# Editing a nanobody against a Bacteroidota protein

The target is a carboxypeptidase regulatory-like domain-containing protein from Bacteroidota.

Target sequence: MKNMKMTVLALGVMTAGLFAFKGLETGSIKGTVTPADGAVKAWALSATDTLKADIMNGAFEIVNVKPGDYRLIIEAKAPYKSTAKDGVSVKDAQPTDVGEIKLDQ

Starting nanobody (both chains are numbered sequentially): QWQLVESGGGLVQAGGSLRLSCTASGFTVSSVLMGWYRQTAGNEREWVAFIFPLGYTIYADSVKGRFTISRDNAKNTVYLQMNSLKPEDTAVYYCAALDPGSDSVGPAKIYWGQGTPVTVSS

Backbone model:
């Protein structure tokens, strides 16, 4: 029996994940958009999976993303154009930060 | 219940054109993200084109400039105009509707059509 008493491994840098359950092998895709009110939703699309998150104050985080390669889609609102970012690779249990996405008109 | 019915597939010579249609029932095609996927033997389905509720479109790199997604809201129908077809475009093409649901994060549900085969011969 592995002792899963989480002695909180407060390795200061990697405190982002106290996992409550074994067997979850998901990451996330996060980022920001500029201007902060220019987009409404982010989508992560793979061959088999589609996940989304609302964009709140220009920030988004799409959670529970299985490892794989995704197209990230930012659904903008007028007058801004929607856009896509290819090649977003999600690793096992790792966040992927795509940085700032500047919207065009 | 949401249903999608594709049509327009068939056999075409390389360099030719086909127009696929996808008629929806149970929802309005302008209210959700609509798209086309394709699947070759032994592979998973891959997306080809999407049209957003506000009318923006995106394309896979392999089809940019050759394929055009559009919709006719009066007929509740989405189209894929496929020009300059190549043998590597041979696949079963699926219409898809992506329902985000009410949650602010999480999976969307994909509703699929039955698929329409396209064969591009050289």
């Amino acid at each position: 029996m592995k002792n899963m008493k989480m002695t909180v491994l407060a390795l200061g840098v990697m405190t982002a994940g106290l996992f409550a359950f074994k067997g979850l092998e998901t990451g996330s895709i996060k980022g920001t958009v500029t201007p902060a009110d220019g987009a409404v939703k982010a989508w992560a699309l793979s061959a088999t999976d589609t996940l989304k998150a609302d964009i709140m104050n220009g920030a988004f985080e799409i959670v529970n993303v299985k490892p794989g390669d995704y197209r990230l889609i930012i659904e903008a609102k007028a007058p801004y154009k929607s856009t896509a970012k290819d090649g977003v690779s999600v690793k096992d249990a790792q966040p992927t930060d795509v940085g700032e996405i500047k919207l065009d008109q | 219940q949401w249903q999608l019915v594709e049509s327009g597939g068939g056999l075409v010579q390389a360099g030719g054109s086909l127009r696929l249609s996808c008629t929806a029932s149970g929802f309005t095609v302008s209210s959700v993200l609509m798209g086309w996927y394709r699947q070759t033997a032994g592979n998973e389905r891959e997306w080809v084109a999407f049209i957003f509720p506000l009318g923006y479109t995106i394309y896979a790199d392999s089809v940019k400039g050759r394929f055009t997604i559009s919709r006719d809201n009066a007929k509740n129908t989405v189209y894929l105009q496929m020009n300059s077809l190549k043998p590597e475009d041979t696949a079963v093409y699926y219409c898809a509707a992506l329902d985000p649901g009410s949650d602010s994060v999480g999976p969307a549900k994909i509703y699929w059509g039955q698929g329409t085969p396209v064969t591009v011969s050289s």

All structures and binding outcomes here are computer predictions rather than measurements.

## The CDR loops around target W43 and K52

How does the binder candidate L33→Y + P100→Q change binding?

Result: It sharply erodes predicted binding. Originally, binder L33 in CDR1 rests against target W43, while P100 in CDR3 touches target K52 and hydrogen-bonds to it through the backbone. With both side chains enlarged, no reliable pose emerges, and neither edit can be singled out. The starting nanobody remains the working design.

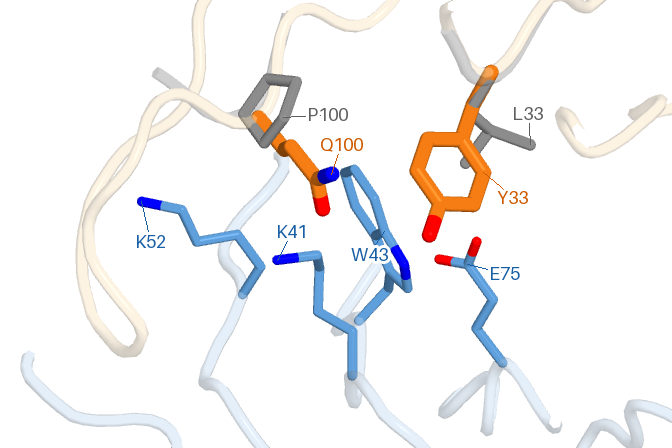
L33→Y + P100→Q overlaid on the earlier pose, with old side chains gray, new ones orange, and target K41, W43, K52 and E75 blue. In every panel, a dashed line is a polar contact in that particular model; the text counts only contacts that most of the models share.

Does F52→Y reduce binding?

Result: Yes, it greatly reduces modelled binding. Binder F52 in CDR2 nestles among target W43, I73 and E75. The added hydroxyl may be hard to accommodate in this design, but the candidate's placement is too uncertain to tell.

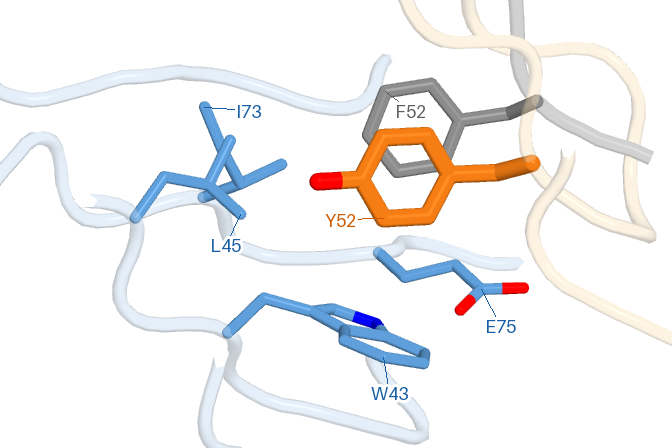
F52→Y beside target W43, L45, I73 and E75.

How does binding shift, if at all, with Y56→L + S104→G?

Result: It shifts far downward in the prediction. Binder Y56 in CDR2 leans on target S82, and S104 in CDR3 lies against target D54, their backbones hydrogen-bonded. The candidate has no dependable pose to show which edit matters.

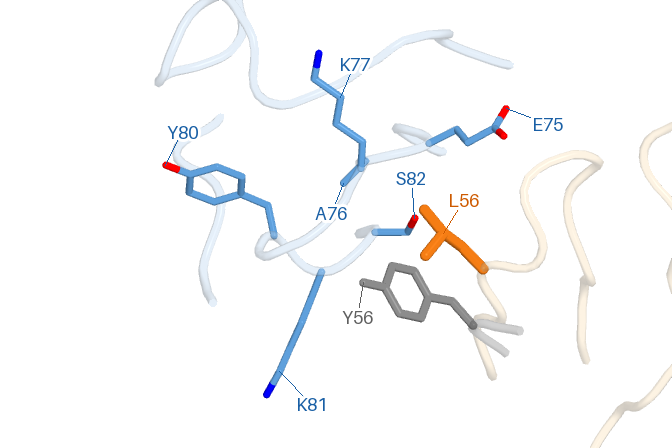
Y56→L near target E75, K77 and S82.

Would G106→Q make a stronger or weaker binder?

Result: Much weaker, as computed. Binder G106 in CDR3 pairs its backbone with that of target K52, in a strand. Glycine may allow a backbone shape that glutamine resists, although the candidate cannot be placed reliably.

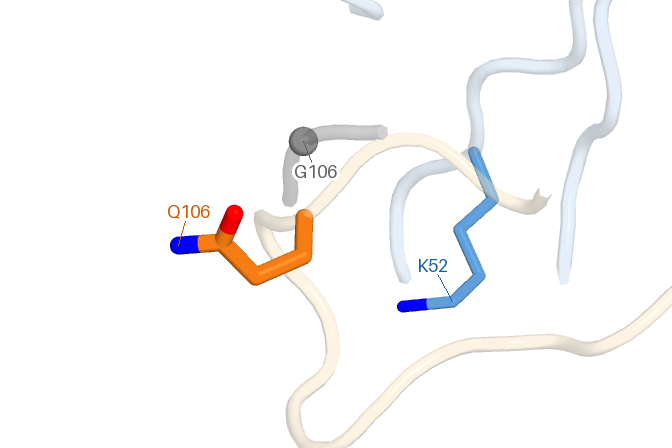
G106→Q next to target K52.

## CDR3 along the target strand, with neighboring CDR1

Is the effect of D103→E + A108→V on affinity positive, negative or null?

Result: Positive, in the prediction. Binder E103 keeps the backbone hydrogen bond to target K52. V108 still touches target T50 but lacks alanine's backbone bond to it, while binder L54 gains packing and a backbone hydrogen bond with target E75. Valine's larger nonpolar surface may help, but neither edit is tested alone. Both enter the working design.

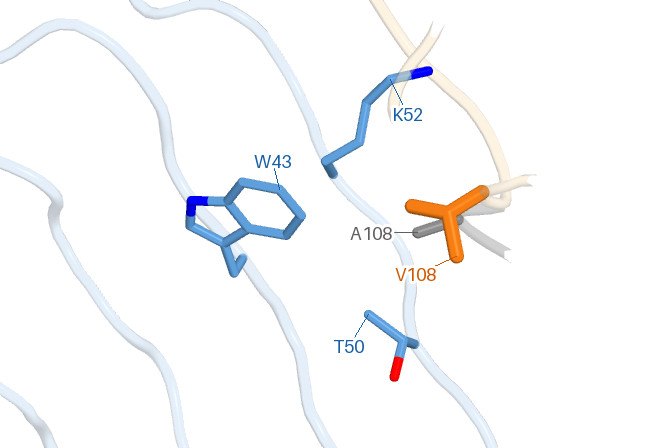
A108→V with target W43, T50 and K52.

Does a candidate with L33→Y alone bind worse than the working design?

Result: Yes, it is predicted to bind far worse. Tyrosine keeps leucine's contact with target W43 and adds a hydrogen bond to target E75. However, binder L54 loses its hold on E75, binder L98 leaves target T50, and binder D61 nears the like-charged target D86. The bulky ring seems to shift the interface, costing more than it adds.

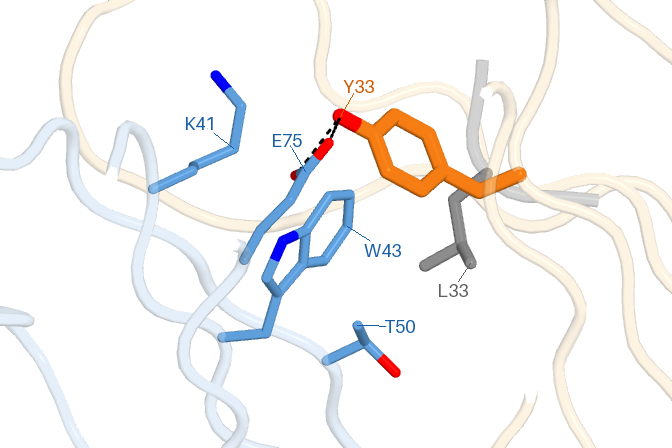
L33→Y among target K41, W43, T50 and E75.

What does P100→Q by itself do to binding?

Result: It erodes predicted binding. Glutamine retains proline's contacts with target W43 and K52, including the backbone hydrogen bond, and also reaches target K41. The contacts do not explain the decline; proline's rigidity may help shape CDR3.

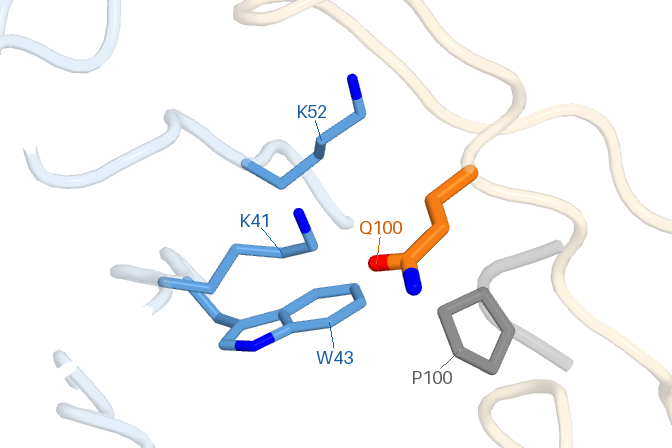
P100→Q beside target K41, W43 and K52.

Does S104→G alone reduce binding?

Result: Yes, computed binding falls steeply. The backbone bond to target D54 survives, but serine's packing there disappears, and binder V108 picks up contact with target K52. The lost packing or a floppier loop could be responsible.

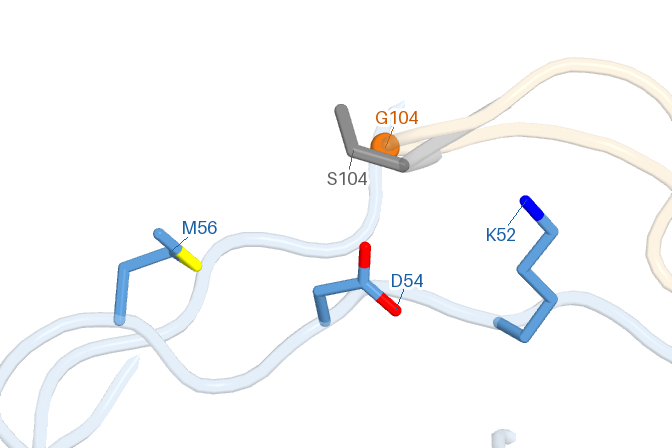
S104→G near target K52, D54 and M56.

Can you tell me how binding shifts, if at all, with L98→D?

Result: It shifts upward in the model. This CDR3 position trades leucine's contact with target T50 for a salt bridge to target K52. Binder P100 and E103 give up their backbone bonds to that lysine, while P107 settles against target L51 and N64, and V108 pairs its backbone with target T50. Matching the lysine's positive charge probably outweighs the losses. D98 joins the working design.

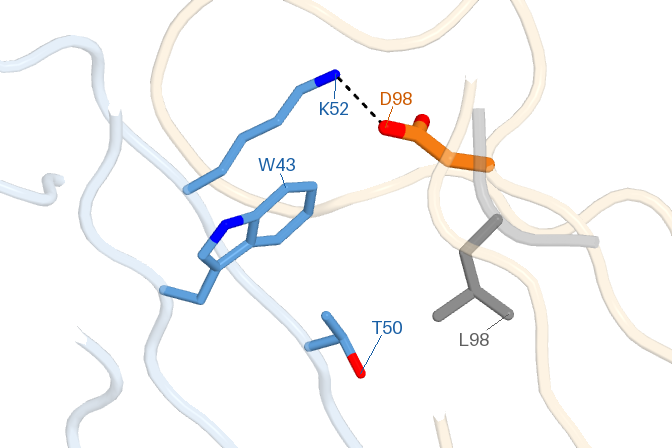
L98→D with target W43, T50 and K52.

Would you call the binder stronger or weaker after G106→Y + P107→S?

Result: Far weaker, by prediction. Binder Y106 touches target L51 but forfeits glycine's backbone bond to target K52. S107 only grazes target T50, whereas proline met target L51 and N64, and binder V105 slips off target V63. The glycine–proline pair plausibly fits the loop to the strand, though the two edits are not separated.

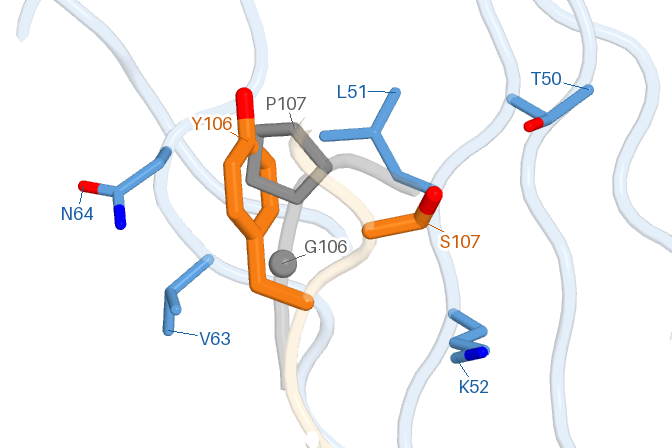
G106→Y + P107→S alongside target T50, L51, K52, V63 and N64.

## The target surface spanning W43, T50 and K52

Is the effect of P53→H + D98→W on affinity positive, negative or null?

Result: Strongly negative, as modelled. Binder P53 in CDR2 only brushes target W43 and E75, while D98 supplies the salt bridge to target K52. Tryptophan cannot replace that charge, and histidine might reshape CDR2, but without a trustworthy pose the cause stays open.

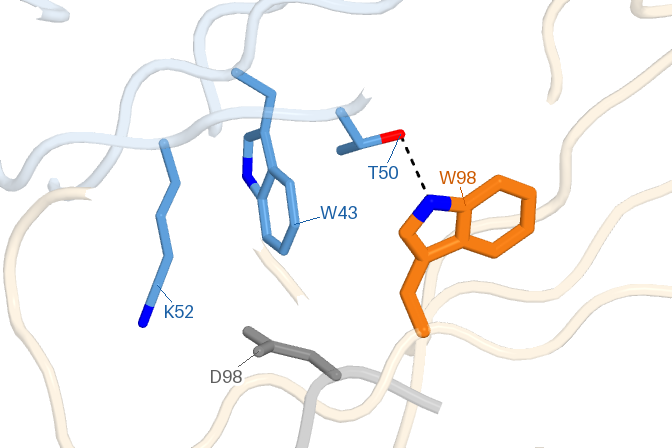
D98→W near target W43, T50 and K52.

Is the binder worse than the working design after L33→D + F52→L?

Result: Yes, it is expected to bind much worse. Both positions still touch target W43, and binder L52 keeps target E75, but it no longer reaches target I73. Reduced hydrophobic coverage, a charge placed against the tryptophan ring, or both may account for the drop.

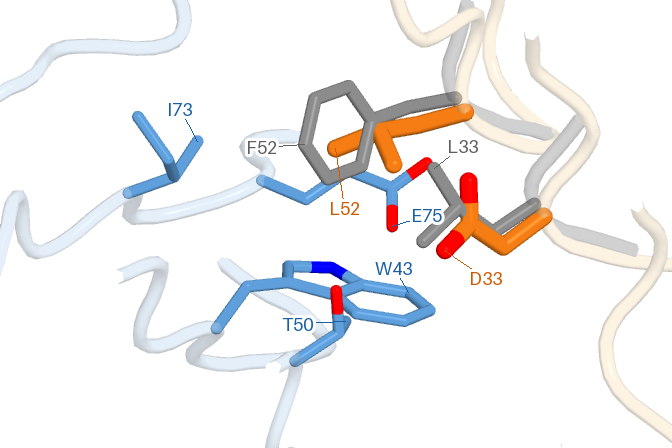
L33→D + F52→L among target W43, T50, I73 and E75.

How does E103→Q + V108→M change binding?

Result: It erodes predicted binding severely. Binder Q103 makes a backbone hydrogen bond to target K52, which glutamate hardly reached. M108 holds on to target T50 and meets target W43, but abandons valine's packing with target L51 and K52. Binder Y56 also loses target T83. Compact valine may suit the strand better, though removing the negative charge at 103 could matter too.

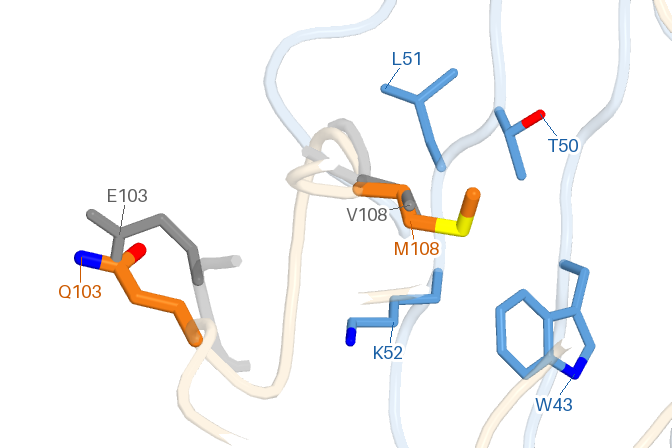
E103→Q + V108→M beside target W43, T50, L51 and K52.

Does D98→I reduce binding?

Result: Yes, modelled binding drops greatly. The salt bridge to target K52 gives way to glancing contact with target W43 and T50. Binder P100, E103 and S104 recover backbone bonds, but P107 loses target N64 and V108 loses target L51. Aspartate thus outperforms both leucine and isoleucine, suggesting that its charge is what counts. The working design keeps D98.

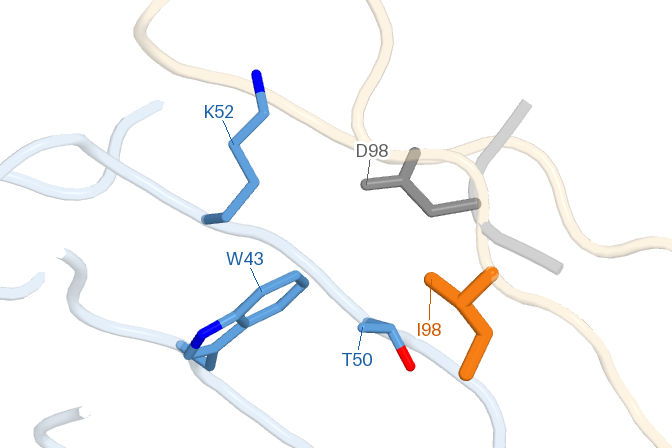
D98→I with target W43, T50 and K52.

## CDR2 facing target R71 and I73

Which way does binding shift, if at all, with F52→Y + I58→T?

Result: It shifts upward in the prediction. Binder Y52 stays against target W43 and I73 but leaves target E75. T58 keeps target I73 and exchanges isoleucine's contact with target L45 for a hydrogen bond to target R71, a natural partner for a hydroxyl. Binder Y56 loses target T83. F52→Y fared badly in the starting nanobody, so T58 or the intervening CDR3 edits may explain the difference. Both edits pass into the working design.

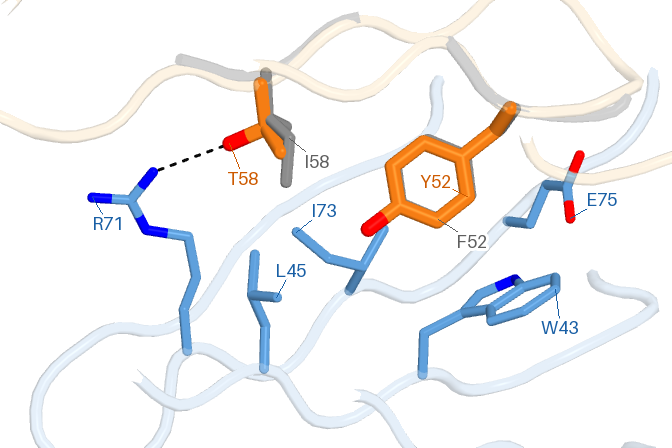
F52→Y + I58→T facing target W43, L45, R71, I73 and E75.

Would P53→V + Y56→T give a stronger or weaker binder?

Result: Much weaker, as computed. Binder P53 skims target W43 and E75, and Y56 covers target I73 and S82. Losing the aromatic ring or proline's constraint could unsettle CDR2, but the candidate yields no convincing pose to inspect. The working design stands.

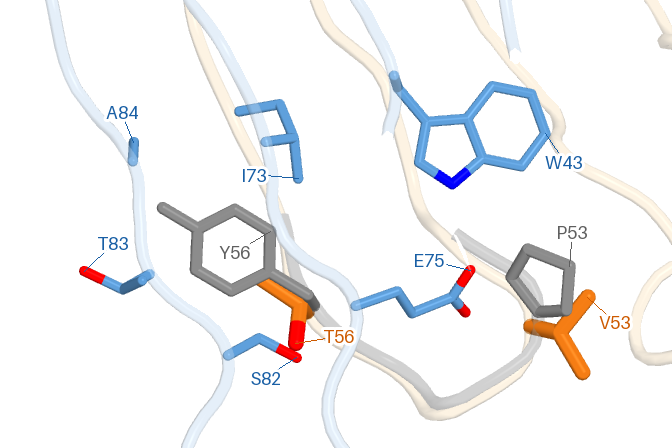
P53→V + Y56→T overlaid on the earlier pose, near target W43, I73, E75 and S82.

## The whole interface

The best design carries F52→Y + I58→T + L98→D + D103→E + A108→V. Its interface is confidently modelled, and it is predicted to bind far better than the starting nanobody.

Final sequence: QWQLVESGGGLVQAGGSLRLSCTASGFTVSSVLMGWYRQTAGNEREWVAFIYPLGYTTYADSVKGRFTISRDNAKNTVYLQMNSLKPEDTAVYYCAADDPGSESVGPVKIYWGQGTPVTVSS

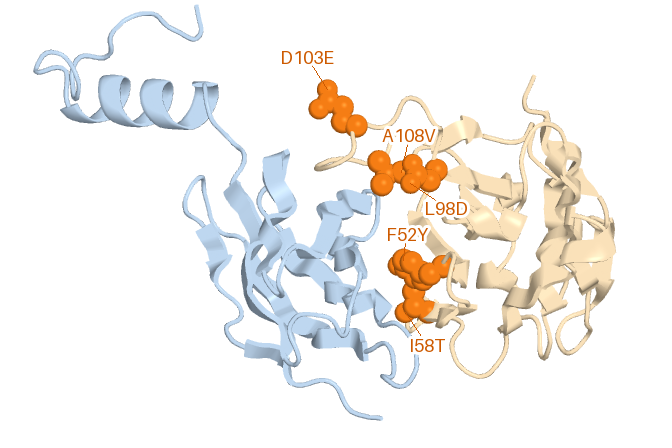
The final complex, with the target pale blue, the binder pale orange and the changed side chains as orange spheres.

What does this target want from a binder?

The predictions favor a CDR3 that follows the target strand from T50 to D54. In the binder, that means an acidic residue at 98 for target K52, glycine at 106 for backbone pairing, and compact nonpolar packing from V105, P107 and V108. Binder P100 and S104 are also worth retaining.

Across target W43, L45 and I73, they favor binder leucine at 33 and aromatic rings at 50, 52 and 56, with Y52 supported only alongside T58 in the edited background. Target R71 takes polar partners: binder T58, the backbone of Y59 and framework D61. Binder framework W47 adds packing against target L45, A47 and R71.

The predictions argue against tyrosine at binder position 33, hydrophobic residues at 98, glycine at 104 and large side chains at 106. An extra hydrogen bond is no guarantee of improvement when neighboring contacts are lost.